Mutating a minibinder against HI_1250

The target is the uncharacterized protein HI_1250 from Haemophilus influenzae.

Target sequence: MFNLKREHFRDDYLYRFYQYGDTHSKIPSNLYKVLARKLDMISASENINDLRSPPANHLELLEPKENKIYSIRVNKQYCLIFKYENNEVNNLYLDPHSYNL

Starting minibinder sequence: SPVDARLDELAAELRRILAVDGANAPEDGTNKLPPDVVARLRVAFAEFVRLLPGASEAKKEALRRVFRRVRFLLDAQ

Predicted starting complex, target first:
């Protein structure tokens, strides 16, 4: 399992939400349940390919591909973005991307 | 550790309160709980909130999901 700890997160507020459910102005309250579920899903994964399921994650290797930055969908507006290298997740953050609206 | 042991007791109490009132706790926050159940949850959860930061890292990880579940549930009430 990736077993997310504070060092895997870019932002303290996202870690505090993941660990404690702490609110923050950057996290809409209607996102809490799906965001917590997606973070738990990342934490429980053994490798990147586990995140191809469910298909709604829309796991994507972002351009330029050599940077090894991946995205999974949280909802219509938000994604989780992270670097994946050496079977390790790093620099995990929440992005308010509104693409596909 | 005494903090870890107390947190295990509180987690068990929170799970018992949720189970005794006859149903799955509403995870999406759309169902309201009886006021007496909410009051009991708030009392037990207040101590849980106070102690969790001082727990071992292993205990924090083990209790993450129940802690968030109760927090989200209470916020929806």
């Amino acid at each position: 399992m990736f077993n997310l700890k504070r060092e895997h997160f870019r932002d303290d507020y996202l870690y505090r939400f993941y660990q404690y459910g702490d609110t923050h102005s950057k996290i809409p309250s209607n996102l809490y349940k799906v965001l917590a579920r997606k973070l738990d899903m990342i934490s429980a994964s053994e490798n990147i390919n586990d995140l191809r399921s469910p298909p709604a994650n829309h796991l994507e290797l972002l351009e330029p591909k050599e940077n090894k930055i991946y995205s999974i969908r949280v909802n219509k507006q938000y994604c989780l973005i992270f670097k994946y290298e050496n079977n390790e997740v790093n620099n995990l953050y929440l992005d308010p991307h509104s693409y596909n609206l | 550790s005494p903090v870890d042991a107390r947190l295990d007791e509180l987690a068990a109490e929170l799970r018992r309160i949720l189970a005794v009132d006859g149903a799955n706790a509403p995870e999406d926050g759309t169902n309201k709980l009886p006021p007496d159940v909410v009051a009991r949850l708030r009392v037990a959860f207040a101590e849980f909130v106070r102690l969790l930061p001082g727990a071992s890292e292993a205990k924090k990880e083990a209790l993450r999901r129940v802690f968030r579940r109760v927090r989200f549930l209470l916020d929806a009430q």

The structures and binding effects described here may be plausible, but all are computed rather than measured.

Round 1 applies L52F/E61Q/R71A to the starting design, the initial template, and gives a large predicted loss. In the template, binder Leu52 rests against target Tyr20, and binder Glu61 only grazes the target. Binder Arg71 hydrogen-bonds to the target's Tyr20 backbone, contacts Gly21 and forms a salt bridge with target Asp22. The mutant cannot be placed reliably on the target. Removing the arginine is a plausible cause, but the three mutations cannot be separated here.

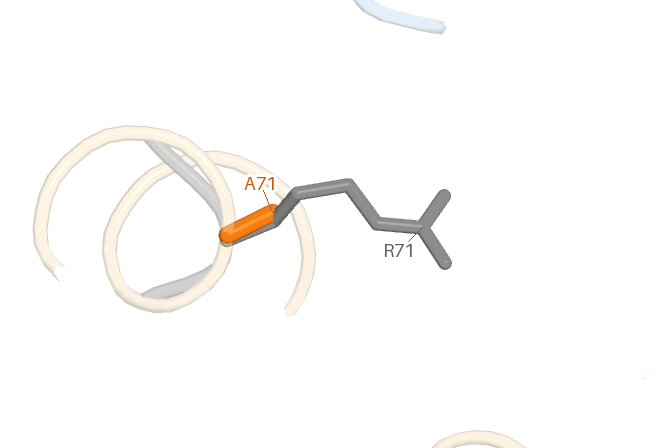
R71A with the old binder overlaid on the new pose, the old side chain gray and the new one orange; target residues, blue in close-ups, are too distant to appear here. Throughout, dashed lines are the polar contacts of just the one model drawn; the text follows the consensus of the predictions, so the two can differ.

In round 2, P53V/K60M/E61Q also brings a large predicted loss. Binder Lys60 makes a backbone hydrogen bond to target Gln19 in the template, while binder Pro53 and Glu61 sit at the fringe of the interface. No trustworthy complex emerges, so the cause stays open. Sharing E61Q with round 1 does not prove that mutation responsible.

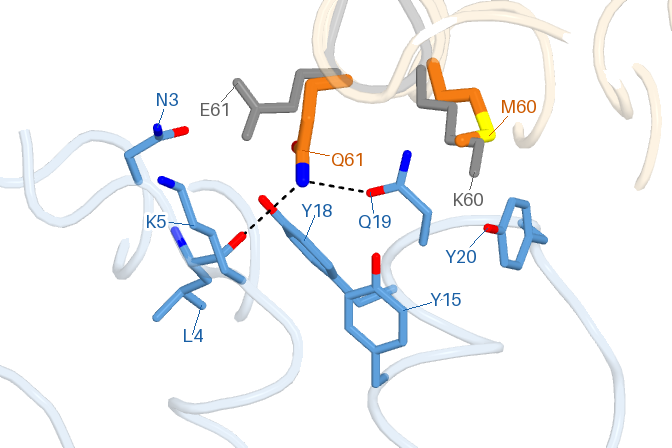
K60M/E61Q near target residues including Asn3, Tyr18, Gln19 and Tyr20.

Round 3 tests G29D, and the result is a predicted loss. Neither glycine nor aspartate at this binder loop position keeps a steady hold on the target, so the contacts offer no explanation. The starting design remains the template.

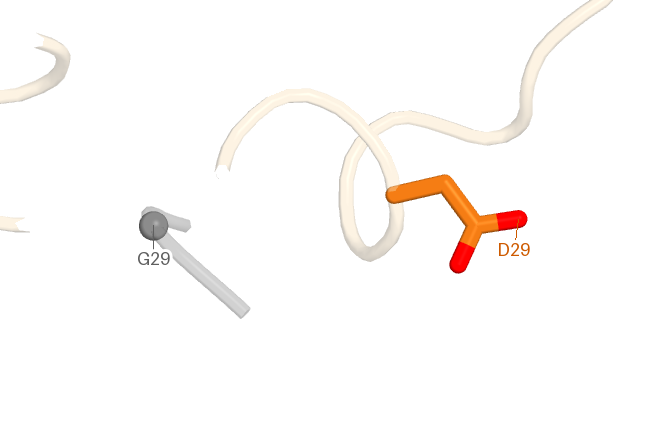
G29D with the old binder overlaid on the new pose and no target residue in range.

G22D, in round 4, yields a predicted gain and becomes the template. Gly22, in the binder's first helix, has no lasting target contact, whereas the aspartate lies against target Arg37, where a negative charge is probably welcome. The whole binder also shifts. Its Asp21 gains a salt bridge and its Asn31 a hydrogen bond, both to target Lys33, while its Leu52 leaves target Tyr20 and the hydrogen bonds around target Tyr18 and Gln19 rearrange. The benefit may therefore owe as much to the new pose as to the local contact.

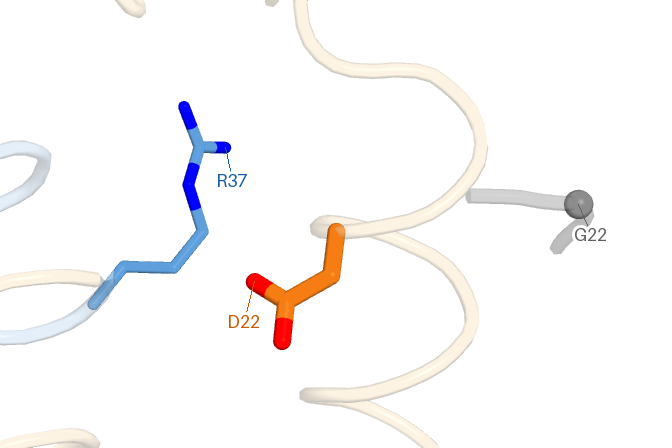
G22D beside target Arg37, with the old binder overlaid on the new pose.

Round 5 tries G29D on this new template and produces a large predicted loss. Binder Gly29 now brushes target Lys33 and Val34, but with aspartate there is no dependable pose to inspect. Evidently a nearby lysine is not enough to make an added acid favorable.

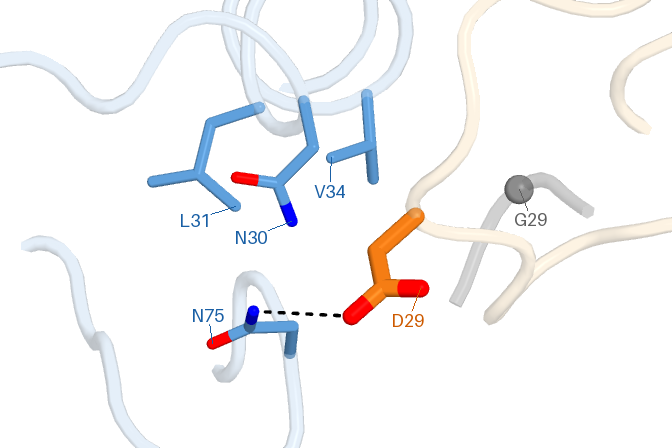
G29D with target Asn30, Leu31, Val34 and Asn75.

With N31P, round 6 registers a predicted loss. Binder Asn31 hydrogen-bonds to target Lys33 from the loop, while proline, which has no polar side chain and restricts the backbone, makes no stable contact. The binder's Asp22 and Glu27 pick up salt bridges to target Arg37, but its Arg65 and Arg68 lose hydrogen bonds to target Gln19 and the Phe17 backbone, respectively. The new charge pairs apparently fail to compensate.

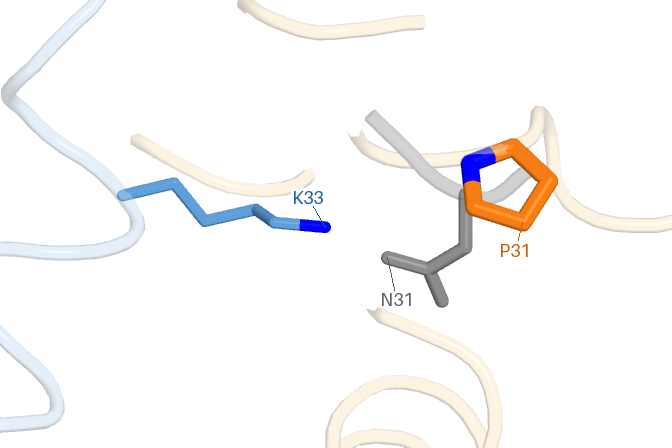
N31P beside target Lys33.

Round 7 makes R71A alone, at a large predicted loss. In this template Arg71, on the binder's third helix, hydrogen-bonds to the backbone of target Gly21. An alanine side chain cannot do that, and the mutant has no reliable placement. Together with round 1, this suggests that the arginine helps position the helix.

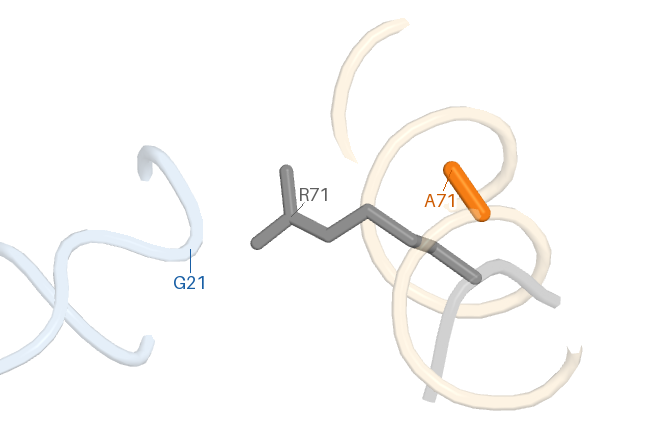
R71A beside target Gly21.

D22Q follows in round 8, and the predicted loss is large. Glutamine still lies against target Arg37 and the binder adds contacts with target Lys33, but its Glu61 and Arg65 lose hydrogen bonds to target Gln19, and its Arg64 leaves target Tyr20. Since aspartate outperforms both glycine and glutamine, the position seems to favor a short, negative side chain over mere contact.

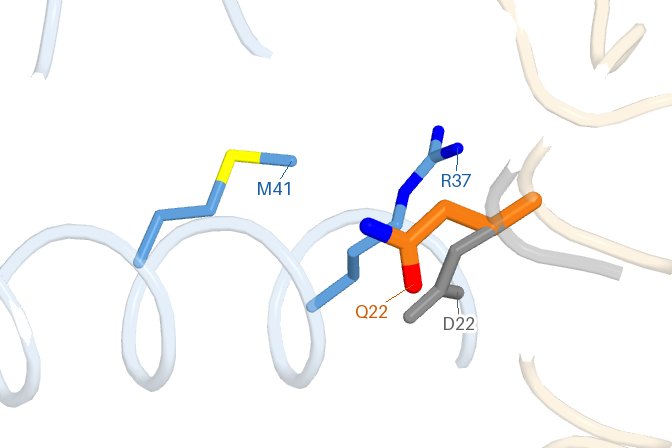
D22Q with target Arg37 and Met41.

Round 9 introduces R69K and sees a predicted loss. Binder Arg69 lies across target Ala36, Arg37 and Asp40, forming a salt bridge with Asp40. Lysine keeps the charge but holds none of these contacts. The binder shifts, regaining some starting contacts and giving up the round 4 links to target Lys33 and Arg37. Arginine's longer reach and broad guanidinium group probably matter here.

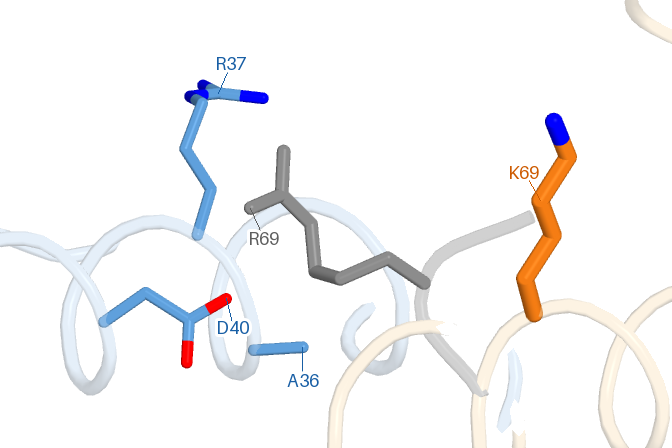
R69K with target Ala36, Arg37 and Asp40.

In round 10, R64E leaves predicted binding essentially unchanged. Binder Arg64 rests on target Gln19 and Tyr20. Glutamate keeps the Tyr20 contact and hydrogen-bonds to Gln19, while binder Glu61 and Arg65 lose their own bonds to that residue. Tolerance of a charge reversal suggests that charge is not the main demand at position 64. The mutation is not kept.

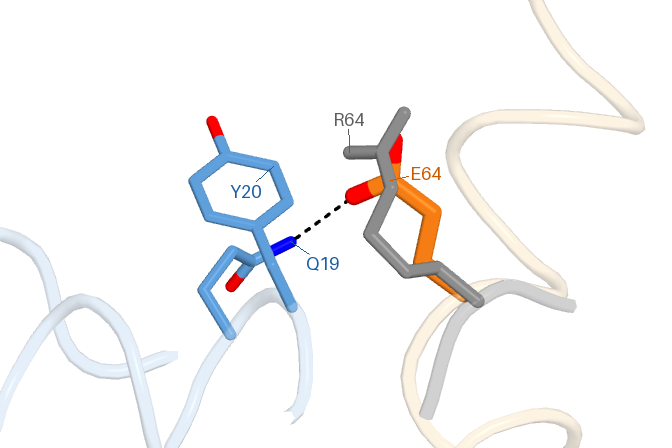
R64E with target Gln19 and Tyr20.

Round 11, R65W, ends in a large predicted loss. Binder Arg65 leans on target Tyr18 and hydrogen-bonds to Gln19, whereas tryptophan only skims target Asp40. Neighboring binder Arg64 also comes away from target Gln19 and Tyr20. The rigid indole seems unable to fit where the flexible arginine does.

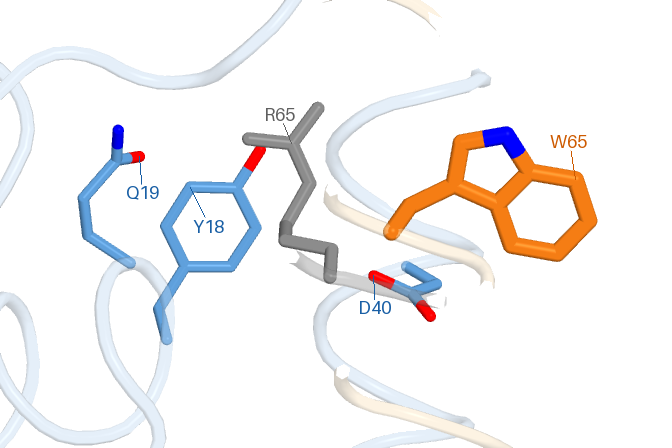
R65W with target Tyr18, Gln19 and Asp40.

For L73F in round 12, the prediction is again a large loss. Binder Leu73 sits against target Lys33, whose side chain offers a nonpolar stem. Phenylalanine may be too bulky there, though without a credible pose this remains a guess. The template still carries only G22D.

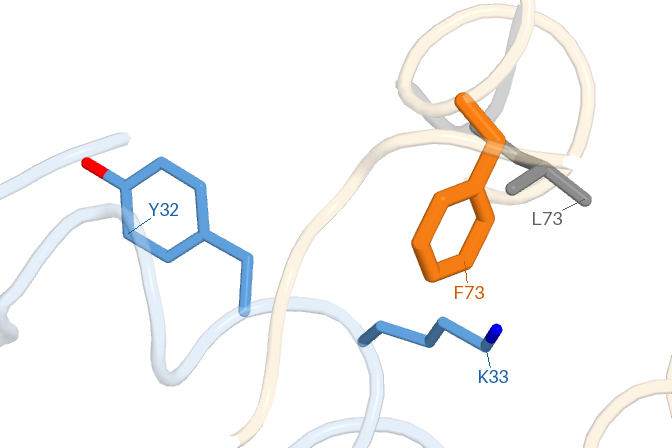
L73F near target Tyr32 and Lys33, with the old binder overlaid on the new pose.

Round 13 tests R64Y, which gives a large predicted gain and joins the template. Where arginine touches both target Gln19 and Tyr20, tyrosine settles against Tyr20. Binder Glu61 gains a salt bridge to target Lys5 and now meets Gln19 through packing and a backbone hydrogen bond. Arginine and glutamate also reach target Tyr20, so the advantage plausibly comes from pairing one aromatic ring with another, along with these nearby adjustments.

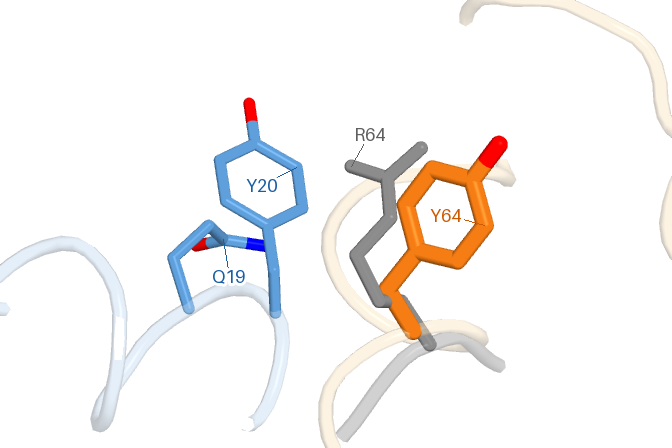
R64Y with target Gln19 and Tyr20.

P26T in round 14 brings a slight predicted gain and is carried forward. Proline and threonine at this binder loop position both make only glancing contact with target Arg37. A less constrained backbone might help, but the contacts do not show why.

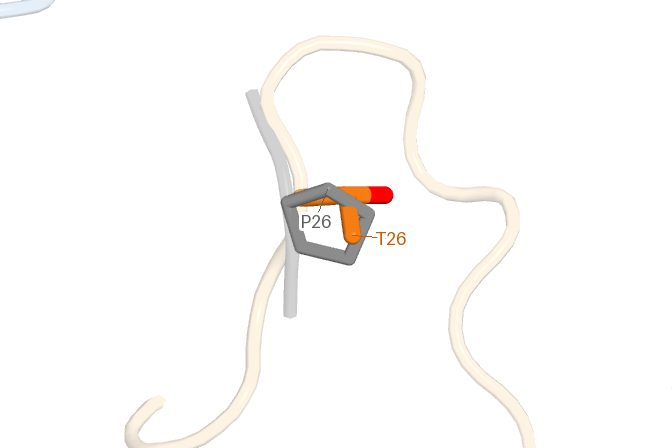
P26T, with no target residue near enough to draw.

Round 15 returns to G29D, with no appreciable predicted change. Binder Gly29 now makes a backbone hydrogen bond to target Lys33. Aspartate instead nestles against target Lys33, Val34 and Arg37, forming salt bridges with the lysine and arginine. However, binder Asn31 loses its bond to Lys33 and binder Glu61 its bridge to target Lys5, which may offset the additions. The template stays as it is, but compare rounds 3 and 5: a mutation's effect depends on the sequence around it.

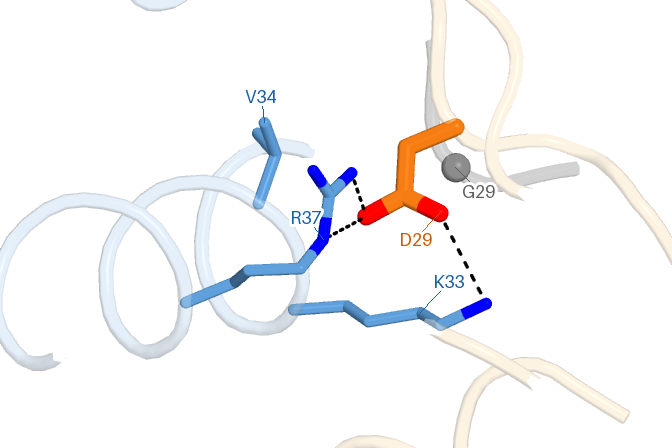
G29D with target Lys33, Val34 and Arg37.

In round 16, N31D incurs a predicted loss. The asparagine's hydrogen bond to target Lys33 gives way to a backbone hydrogen bond and a salt bridge. Meanwhile binder Asp21 loses its bridge to that same lysine, and binder Glu61 its bridge to target Lys5. The new acid may simply displace an existing partner. The template keeps Asn31.

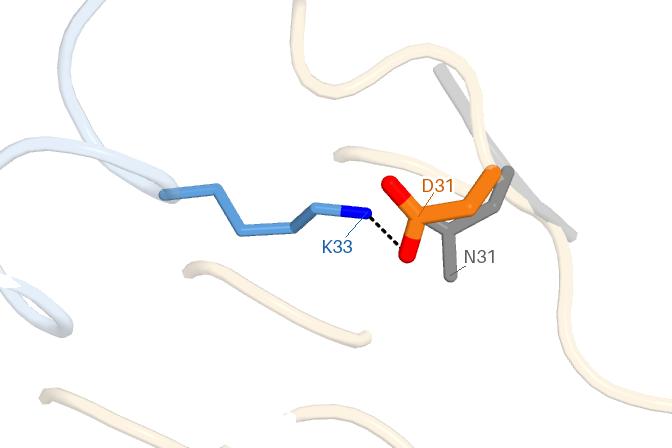
N31D beside target Lys33.

Round 17 combines G29D/E61P/F67R for a predicted gain, and all three enter the template. Binder Asp29 trades glycine's backbone hydrogen bond for packing against target Lys33 and Val34 and salt bridges to Lys33 and Arg37, while binder Asn31 again lets go of Lys33. Binder Pro61 retains the backbone hydrogen bond to target Gln19 but lacks glutamate's packing there and its bridge to target Lys5. Binder Arg67, like the phenylalanine before it, hardly reaches target Tyr20. G29D alone is neutral on the same template, so the gain appears to need at least one of the other mutations, though neither is isolated.

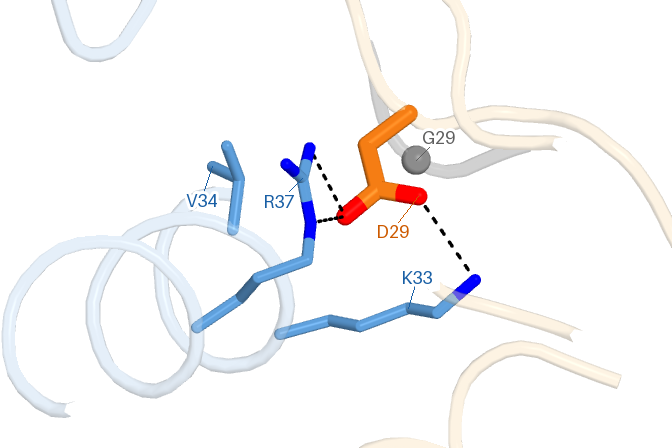
G29D, one of this round's mutations, with target Lys33, Val34 and Arg37.

Round 18 makes E27D, and predicted binding holds about level. Binder Glu27 rests on target Ala56 and forms a salt bridge with target Arg73. The shorter aspartate keeps that bridge and adds one to target Lys38, but leaves Ala56. Either acid seems to suit this basic patch, and the template retains glutamate.

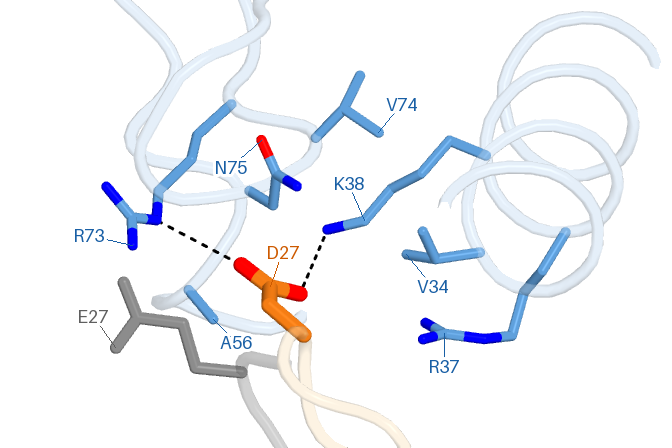
E27D with target residues including Arg37, Lys38, Ala56 and Arg73.

The best design in the series is the round 17 template, G22D/P26T/G29D/E61P/R64Y/F67R, which shows a large predicted gain over the start and a confidently modelled interface.

Final sequence: SPVDARLDELAAELRRILAVDDANATEDDTNKLPPDVVARLRVAFAEFVRLLPGASEAKKPALYRVRRRVRFLLDAQ

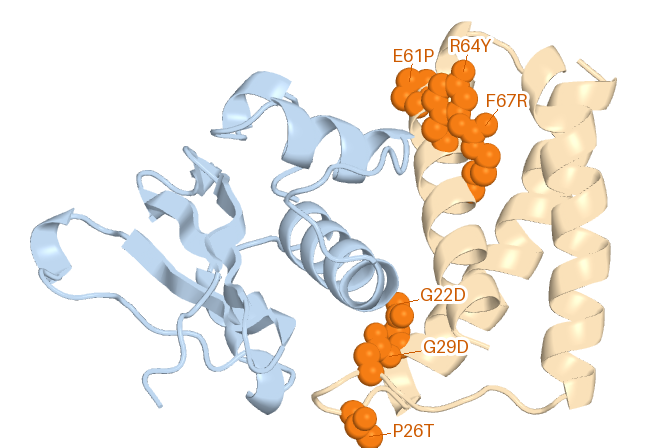
The final complex, with the target pale blue, the binder pale orange and side chains that differ from the start as orange spheres.

The predictions favor a binder whose third helix presents aromatic rings and arginines. Binder Tyr64 meets target Tyr20 and outperforms both charged alternatives. Binder Arg65 engages target Tyr18 and Gln19, binder Arg68 and Arg69 pair with target Asp40, and binder Leu73 rests on target Lys33. Binder Phe72 covers target Phe17, Gly21, Tyr32, Lys33 and Ala36. Arg68 and Phe72 are never mutated, so their importance is inferred from contacts alone. Binder Arg71 is worth keeping because removing it is costly, although it is not among the final steady contacts.

Toward target Lys33, Arg37 and Arg73, the predictions favor well-placed acids on the binder's first helix and the following loop: Asp22 alongside the existing Asp21, and either glutamate or aspartate at 27. Aspartate at 29 is accommodated only in the later templates, and asparagine is preferred at 31. The binder changes to avoid are glycine or glutamine at 22, proline or aspartate at 31, tryptophan at 65, lysine at 69, alanine at 71 and phenylalanine at 73.